# Designing a minibinder for a Petrotoga YkoF-like protein

The chemical problem at this site is to cover a surface of mixed character. Methionine, tyrosine and aliphatic side chains lie among asparagines, a lysine and backbone groups, so a binder has to bury nonpolar surface without stranding polar atoms. The target is the thiamin/hydroxymethyl pyrimidine-binding YkoF putative domain-containing protein from Petrotoga, or possibly one domain of it.

Target sequence: MLDGTNNETKKVCDFSCSMALYPLGTDDYVRIISDAIIKLRELKNIEITVGKMNTVVKGSKEDIFKAMNLITDEAQKRGSFALNITISNVCGLT

The starting design is a helical minibinder of 86 residues: SPEDEEYELKIQKLMNAIVNILVKQGALEYISVLHQKVQQLVDESDDLKKIVEVLRRILERVKKNPNLSLEEFVKIIDEAIEEVFG

All structures and effects here come from computation, and real binding may differ. Each mutant is built on, and compared with, the best design so far, called the template.

## 1. S32P and H35F

Both substitutions lie in binder helix 2. S32 grazes target N84, while H35 hydrogen-bonds to target Y22 and rests against M53 and N84. Adding the pair should make binding tighter, and this mutant becomes the template.

P32 still only grazes N84, and F35 sits against target A20, M53 and N54. Binder I31 now meets target N84, and binder N20 reaches target L24 and hydrogen-bonds to the G25 backbone. Nonpolar burial may outweigh the lost histidine hydrogen bond, but neither substitution can be credited alone.

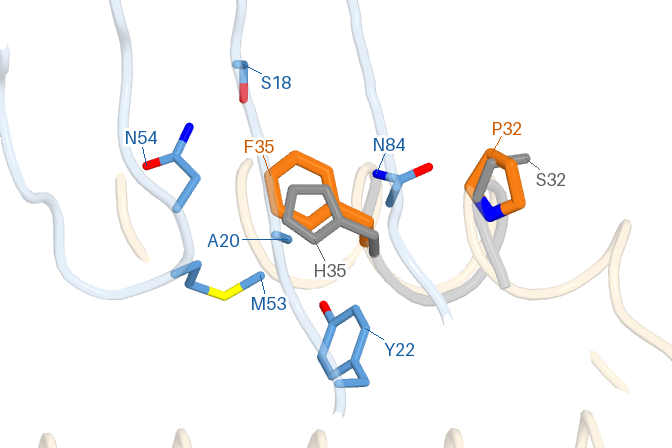
H35F and S32P near target A20, Y22, M53 and N84, with old side chains gray, new ones orange and target residues blue. The close-ups each come from a single predicted structure, whose polar contacts are dashed; some don't hold up in repeat predictions, and the text doesn't count them.

## 2. V38P and V42I

In helix 2, V38 contacts target M53, and V42 contacts K52 and M53. Introducing V38P and V42I sharply decreases predicted affinity, so the template stays.

The mutant cannot be placed reliably on the target. Proline lacks the amide hydrogen needed within a helix, making it the likelier cause, although the two effects are not separated.

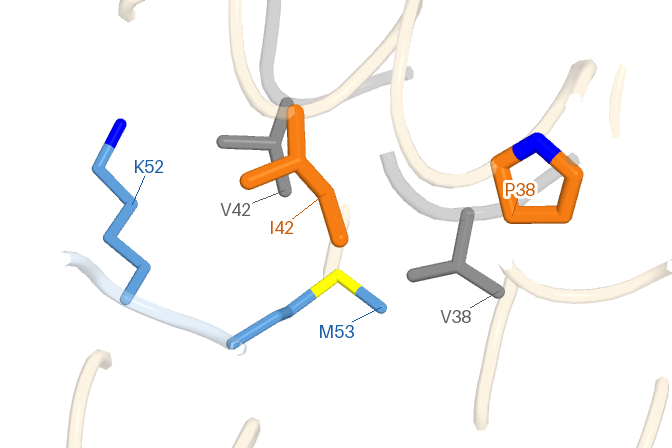
V42I and V38P with target K52 and M53.

## 3. V19W

V19, in helix 1, lies against target Y22. The predicted change in binding for V19W is a large decrease, and the substitution is dropped.

No dependable binding arrangement emerges. The indole is probably too large for the space that valine fills.

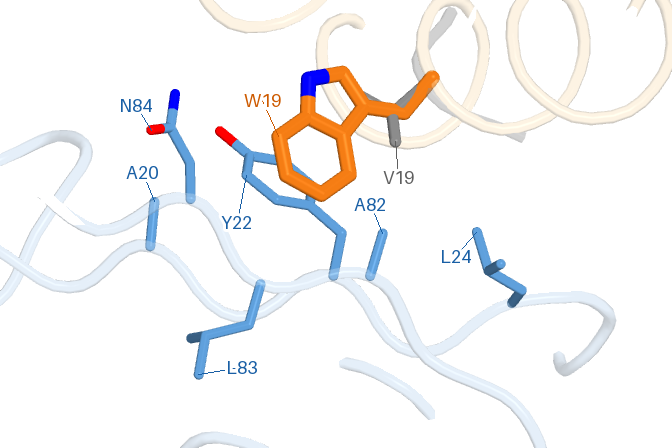
V19W with target residues including Y22, L24 and N84.

## 4. Q12L

Q12, in helix 1, lightly brushes Y29, V30 and I33 on a target helix. Mutant Q12L has higher predicted affinity than the template and replaces it.

L12 makes only light contact with V30 and I33, so added contact does not explain the gain. Leucine may simply suit these nonpolar neighbours better than a polar amide does.

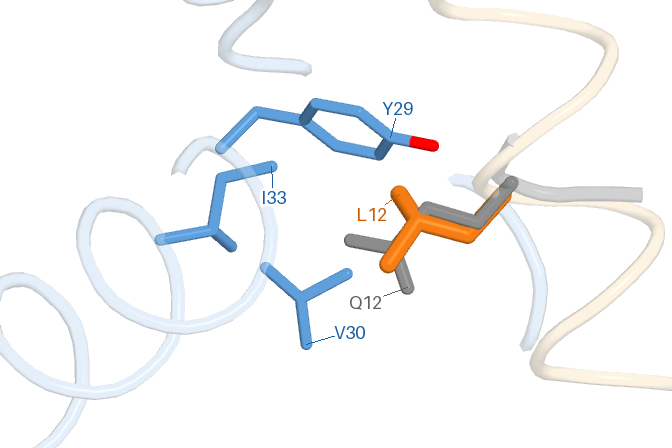
Q12L with target Y29, V30 and I33.

## 5. I31D

I31, in helix 2, leans on N84 in a target strand. Adding I31D should make binding weaker, so isoleucine stays.

D31 gains a hydrogen bond to N84. That bond probably fails to repay the loss of nonpolar contact and the cost of stripping water from a carboxylate.

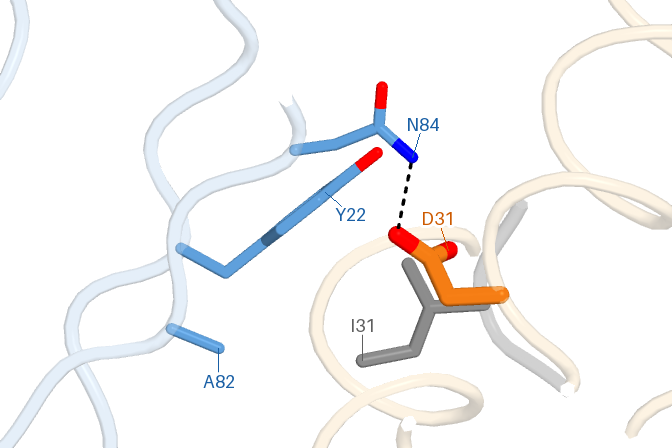
I31D with target Y22, A82 and N84.

## 6. F35M

F35, in helix 2, covers target A20, M53 and N54. Introducing F35M lowers predicted affinity, and the template keeps phenylalanine.

M35 reaches target A20, Y22, M53 and N84, so it is hardly short of neighbours. A flat, rigid ring may fit this surface better than a flexible chain, with less freedom to lose on binding.

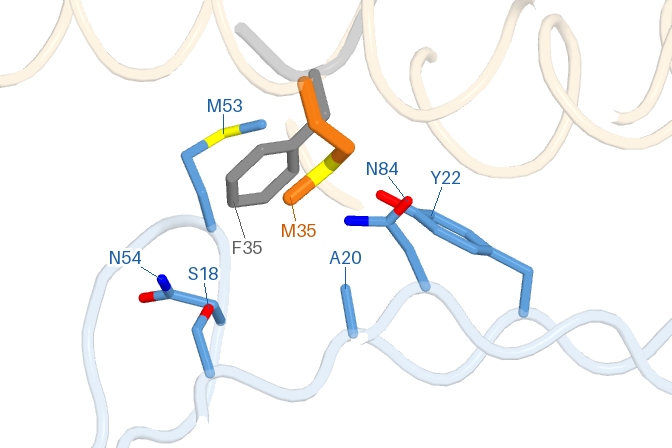
F35M with target residues including A20, Y22, M53, N54 and N84.

## 7. N20W and V42Y

Binder N20, in helix 1, hydrogen-bonds to the backbone of target P23 and G25 and touches L24. V42, in helix 2, contacts target K52 and M53. The expected effect of the pair is a decrease in binding, and neither is kept.

W20 retains the L24 contact but loses the hydrogen bonds. Y42 keeps valine's partners, while binder L48 loses touch with target K52. The missing bonds are a plausible cause, though tyrosine's bulk could also contribute.

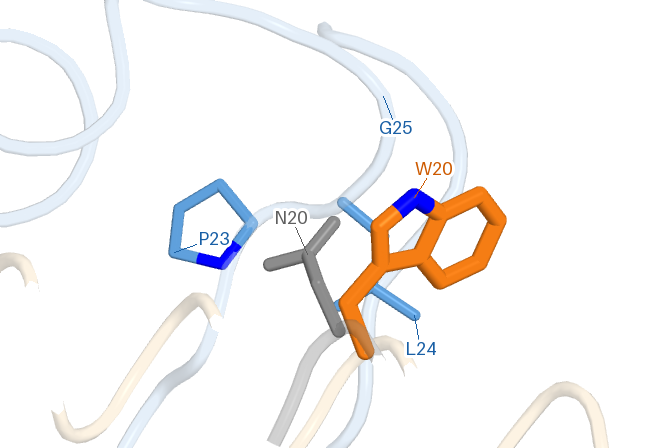
N20W with target P23, L24 and G25.

## 8. P2E

P2, at the start of helix 1, has no lasting contact with the target. Mutant P2E has about the same predicted affinity as the template, which is retained.

E2 also stays clear of the target, which probably explains the indifference.

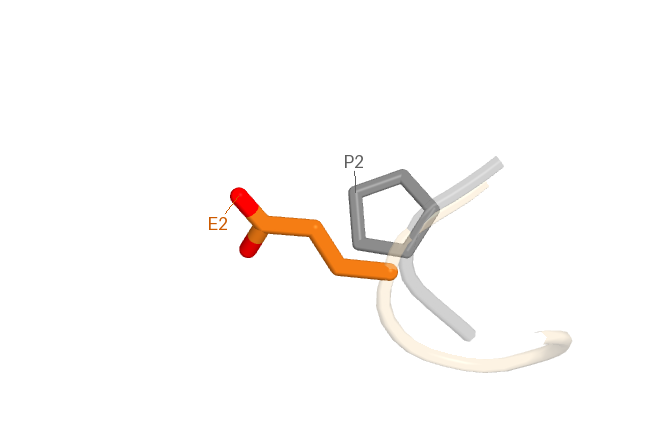
P2E, with no target residue close enough to draw.

## 9. L12Q and V38L

L12, in helix 1, lightly touches target V30 and I33, and V38, in helix 2, meets target M53. Adding L12Q and V38L should weaken binding, so both are discarded.

Q12 again skims Y29, V30 and I33, and L38 still meets M53. Restoring glutamine undoes the gain of mutant 4 and could account for the decline, leaving the effect of V38L unclear.

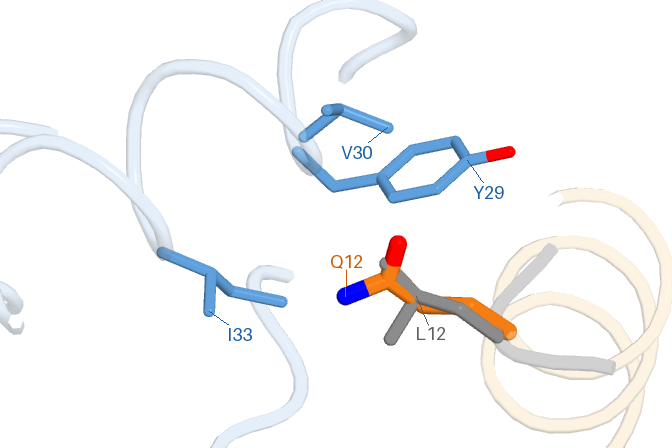
L12Q with target Y29, V30 and I33.

## 10. E79D

E79, in helix 4, lies outside the interface. Introducing E79D leaves predicted affinity essentially unchanged, and the template stands.

D79 keeps the negative charge and likewise finds no target partner, so the interface presumably feels little difference.

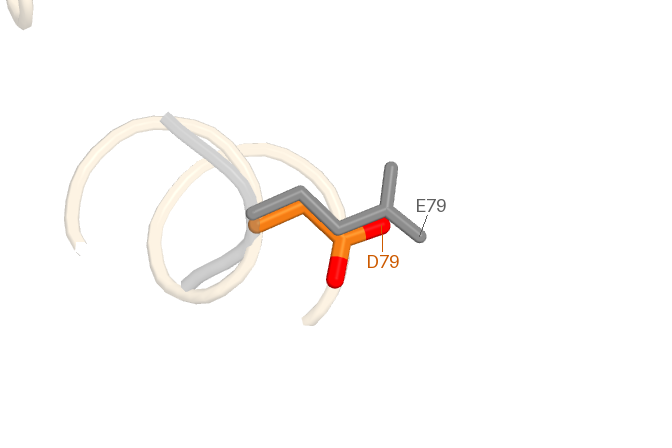
E79D, with no target residue near enough to show.

## 11. Q36N and F73L

Neither Q36 in helix 2 nor F73 in helix 4 consistently touches the target. The computed change in binding for the pair is an increase, and both enter the template.

N36 and L73 make no persistent target contact either, so their contacts do not explain the result. A subtle adjustment of the binder's helices is possible, but the substitution responsible is unknown.

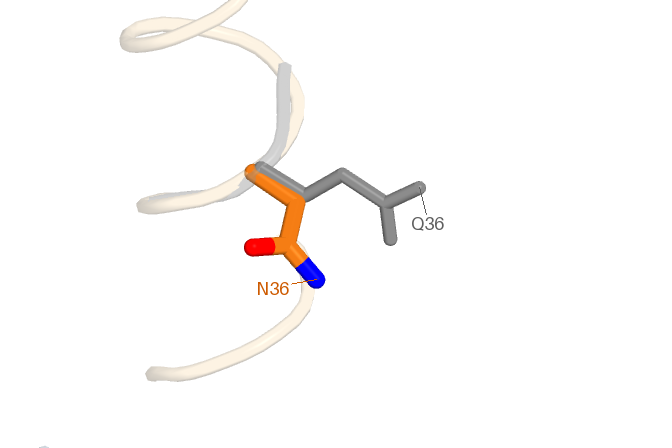
Q36N, with no target residue within drawing range.

## 12. V38Y

V38, in helix 2, sits against target M53. Mutant V38Y has far lower predicted affinity than the template and is set aside.

Y38 still touches M53, but the surrounding contacts shift. Binder I11 and L12 now meet M53, and E8 forms a salt bridge with target K52. Meanwhile binder L12 loses target I33, M15 loses Y22, and Q39 loses M53. The large ring probably pushes the interface out of its earlier fit.

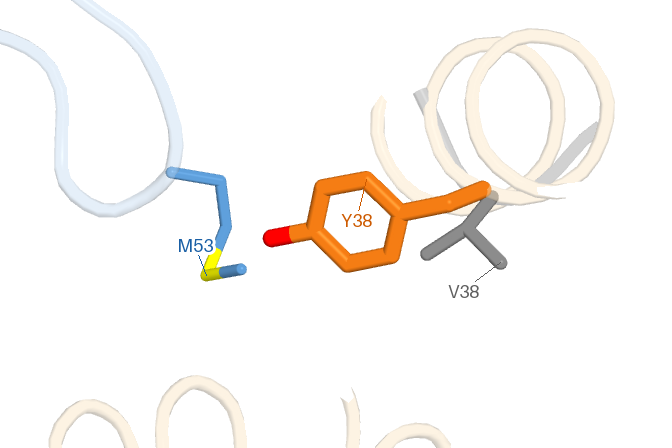
V38Y with target M53.

## 13. L12F

In the current template, L12 of helix 1 nestles against target Y29 and I33. Adding L12F should make binding much weaker, so leucine remains.

F12 contacts Y29, V30 and I33. Binder N16 gains contact with target Y22, while binder Q39 loses target M53. The ring may be too bulky to fit without disturbing the other helix.

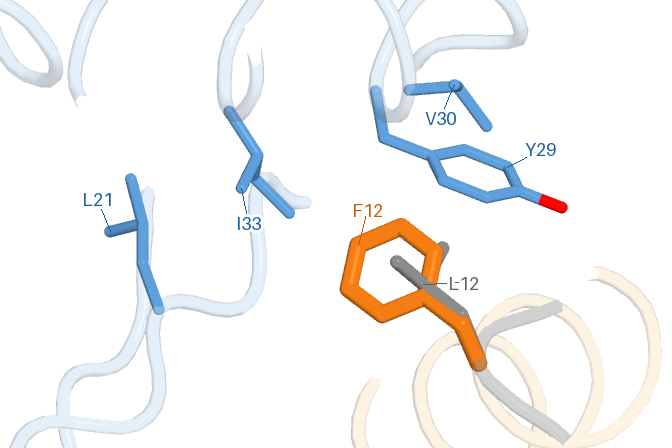
L12F with target L21, Y29, V30 and I33.

## 14. M15F

M15, in helix 1, spans target Y22 and M53. Introducing M15F greatly reduces predicted affinity, and the substitution is not kept.

F15 has the same partners, so the contacts offer no explanation. Methionine may bend into a space that a rigid ring fits poorly.

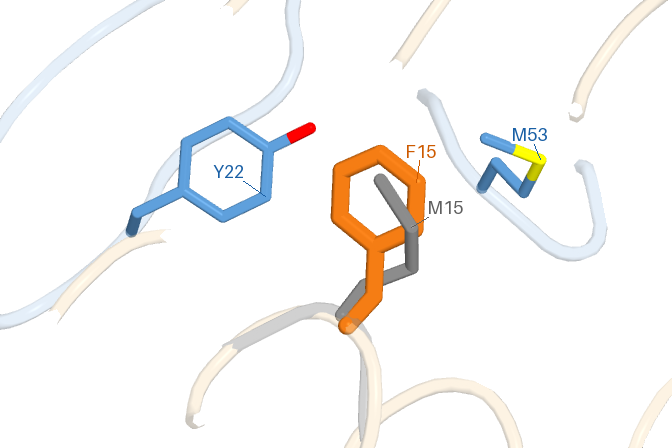
M15F with target Y22 and M53.

## 15. I31L

I31, in helix 2, rests against target N84. For I31L, no appreciable change in binding is predicted, and the template keeps isoleucine.

L31 retains N84 and also reaches target Y22. Together with mutant 5, this suggests that nonpolar character matters more here than exact branching.

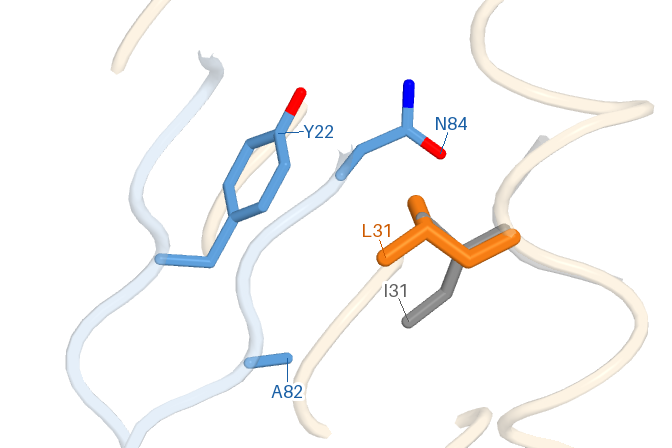
I31L with target Y22, A82 and N84.

## 16. E8D and L12F

In helix 1, E8 lies along target K52, and L12 contacts target Y29 and I33. The double mutant has far lower predicted affinity than the template and is not adopted.

D8 forms a salt bridge with K52, while F12 only grazes Y29. L12F is strongly unfavorable alone in mutant 13, so it probably drives this loss too, and the salt bridge does not rescue it.

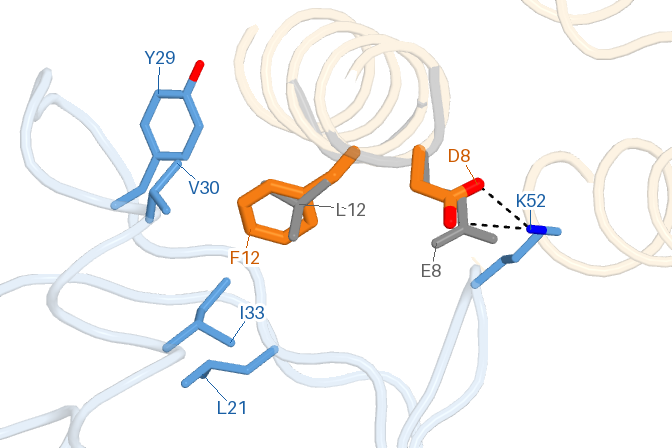
L12F and E8D with target residues including Y29, I33 and K52.

## The final design

The best design is mutant 11, which carries Q12L, S32P, H35F, Q36N and F73L. It is predicted to bind far better than the starting design, and its interface is modelled with confidence.

Final sequence: SPEDEEYELKILKLMNAIVNILVKQGALEYIPVLFNKVQQLVDESDDLKKIVEVLRRILERVKKNPNLSLEELVKIIDEAIEEVFG

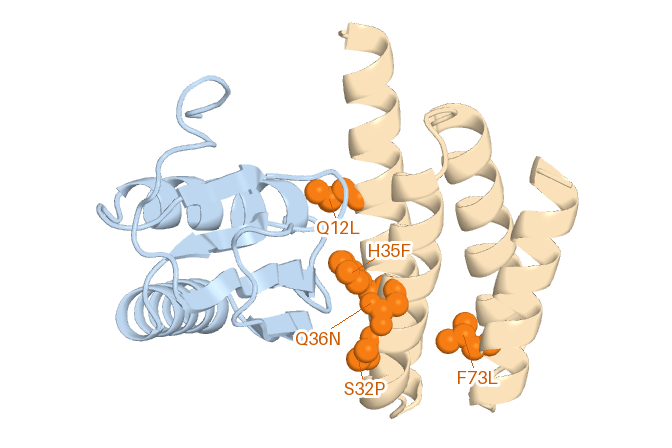
The final complex, with the target pale blue, the binder pale orange and side chains that differ from the start as orange spheres.

## What this target wants

The predictions favor closely fitted, largely nonpolar side chains on binder helices 1 and 2. Around target M53, they favor phenylalanine at binder position 35, flexible methionine at 15 and compact valine at 38, with Q39 and V42 alongside. Valine at 19 suits target Y22, leucine at 12 suits the target's Y29 and I33 patch, and either isoleucine or leucine at 31 suits target N84.

The polar anchors are binder N16 and N20, which hydrogen-bond to the target backbone around P23 to G25. They look worth preserving, although neither is tested alone.

The predictions disfavor aromatic rings at binder positions 12, 15, 19 and 38, aspartate at 31 and, less certainly, proline at 38. A new hydrogen bond or salt bridge is not enough to justify a substitution that spoils the nonpolar fit.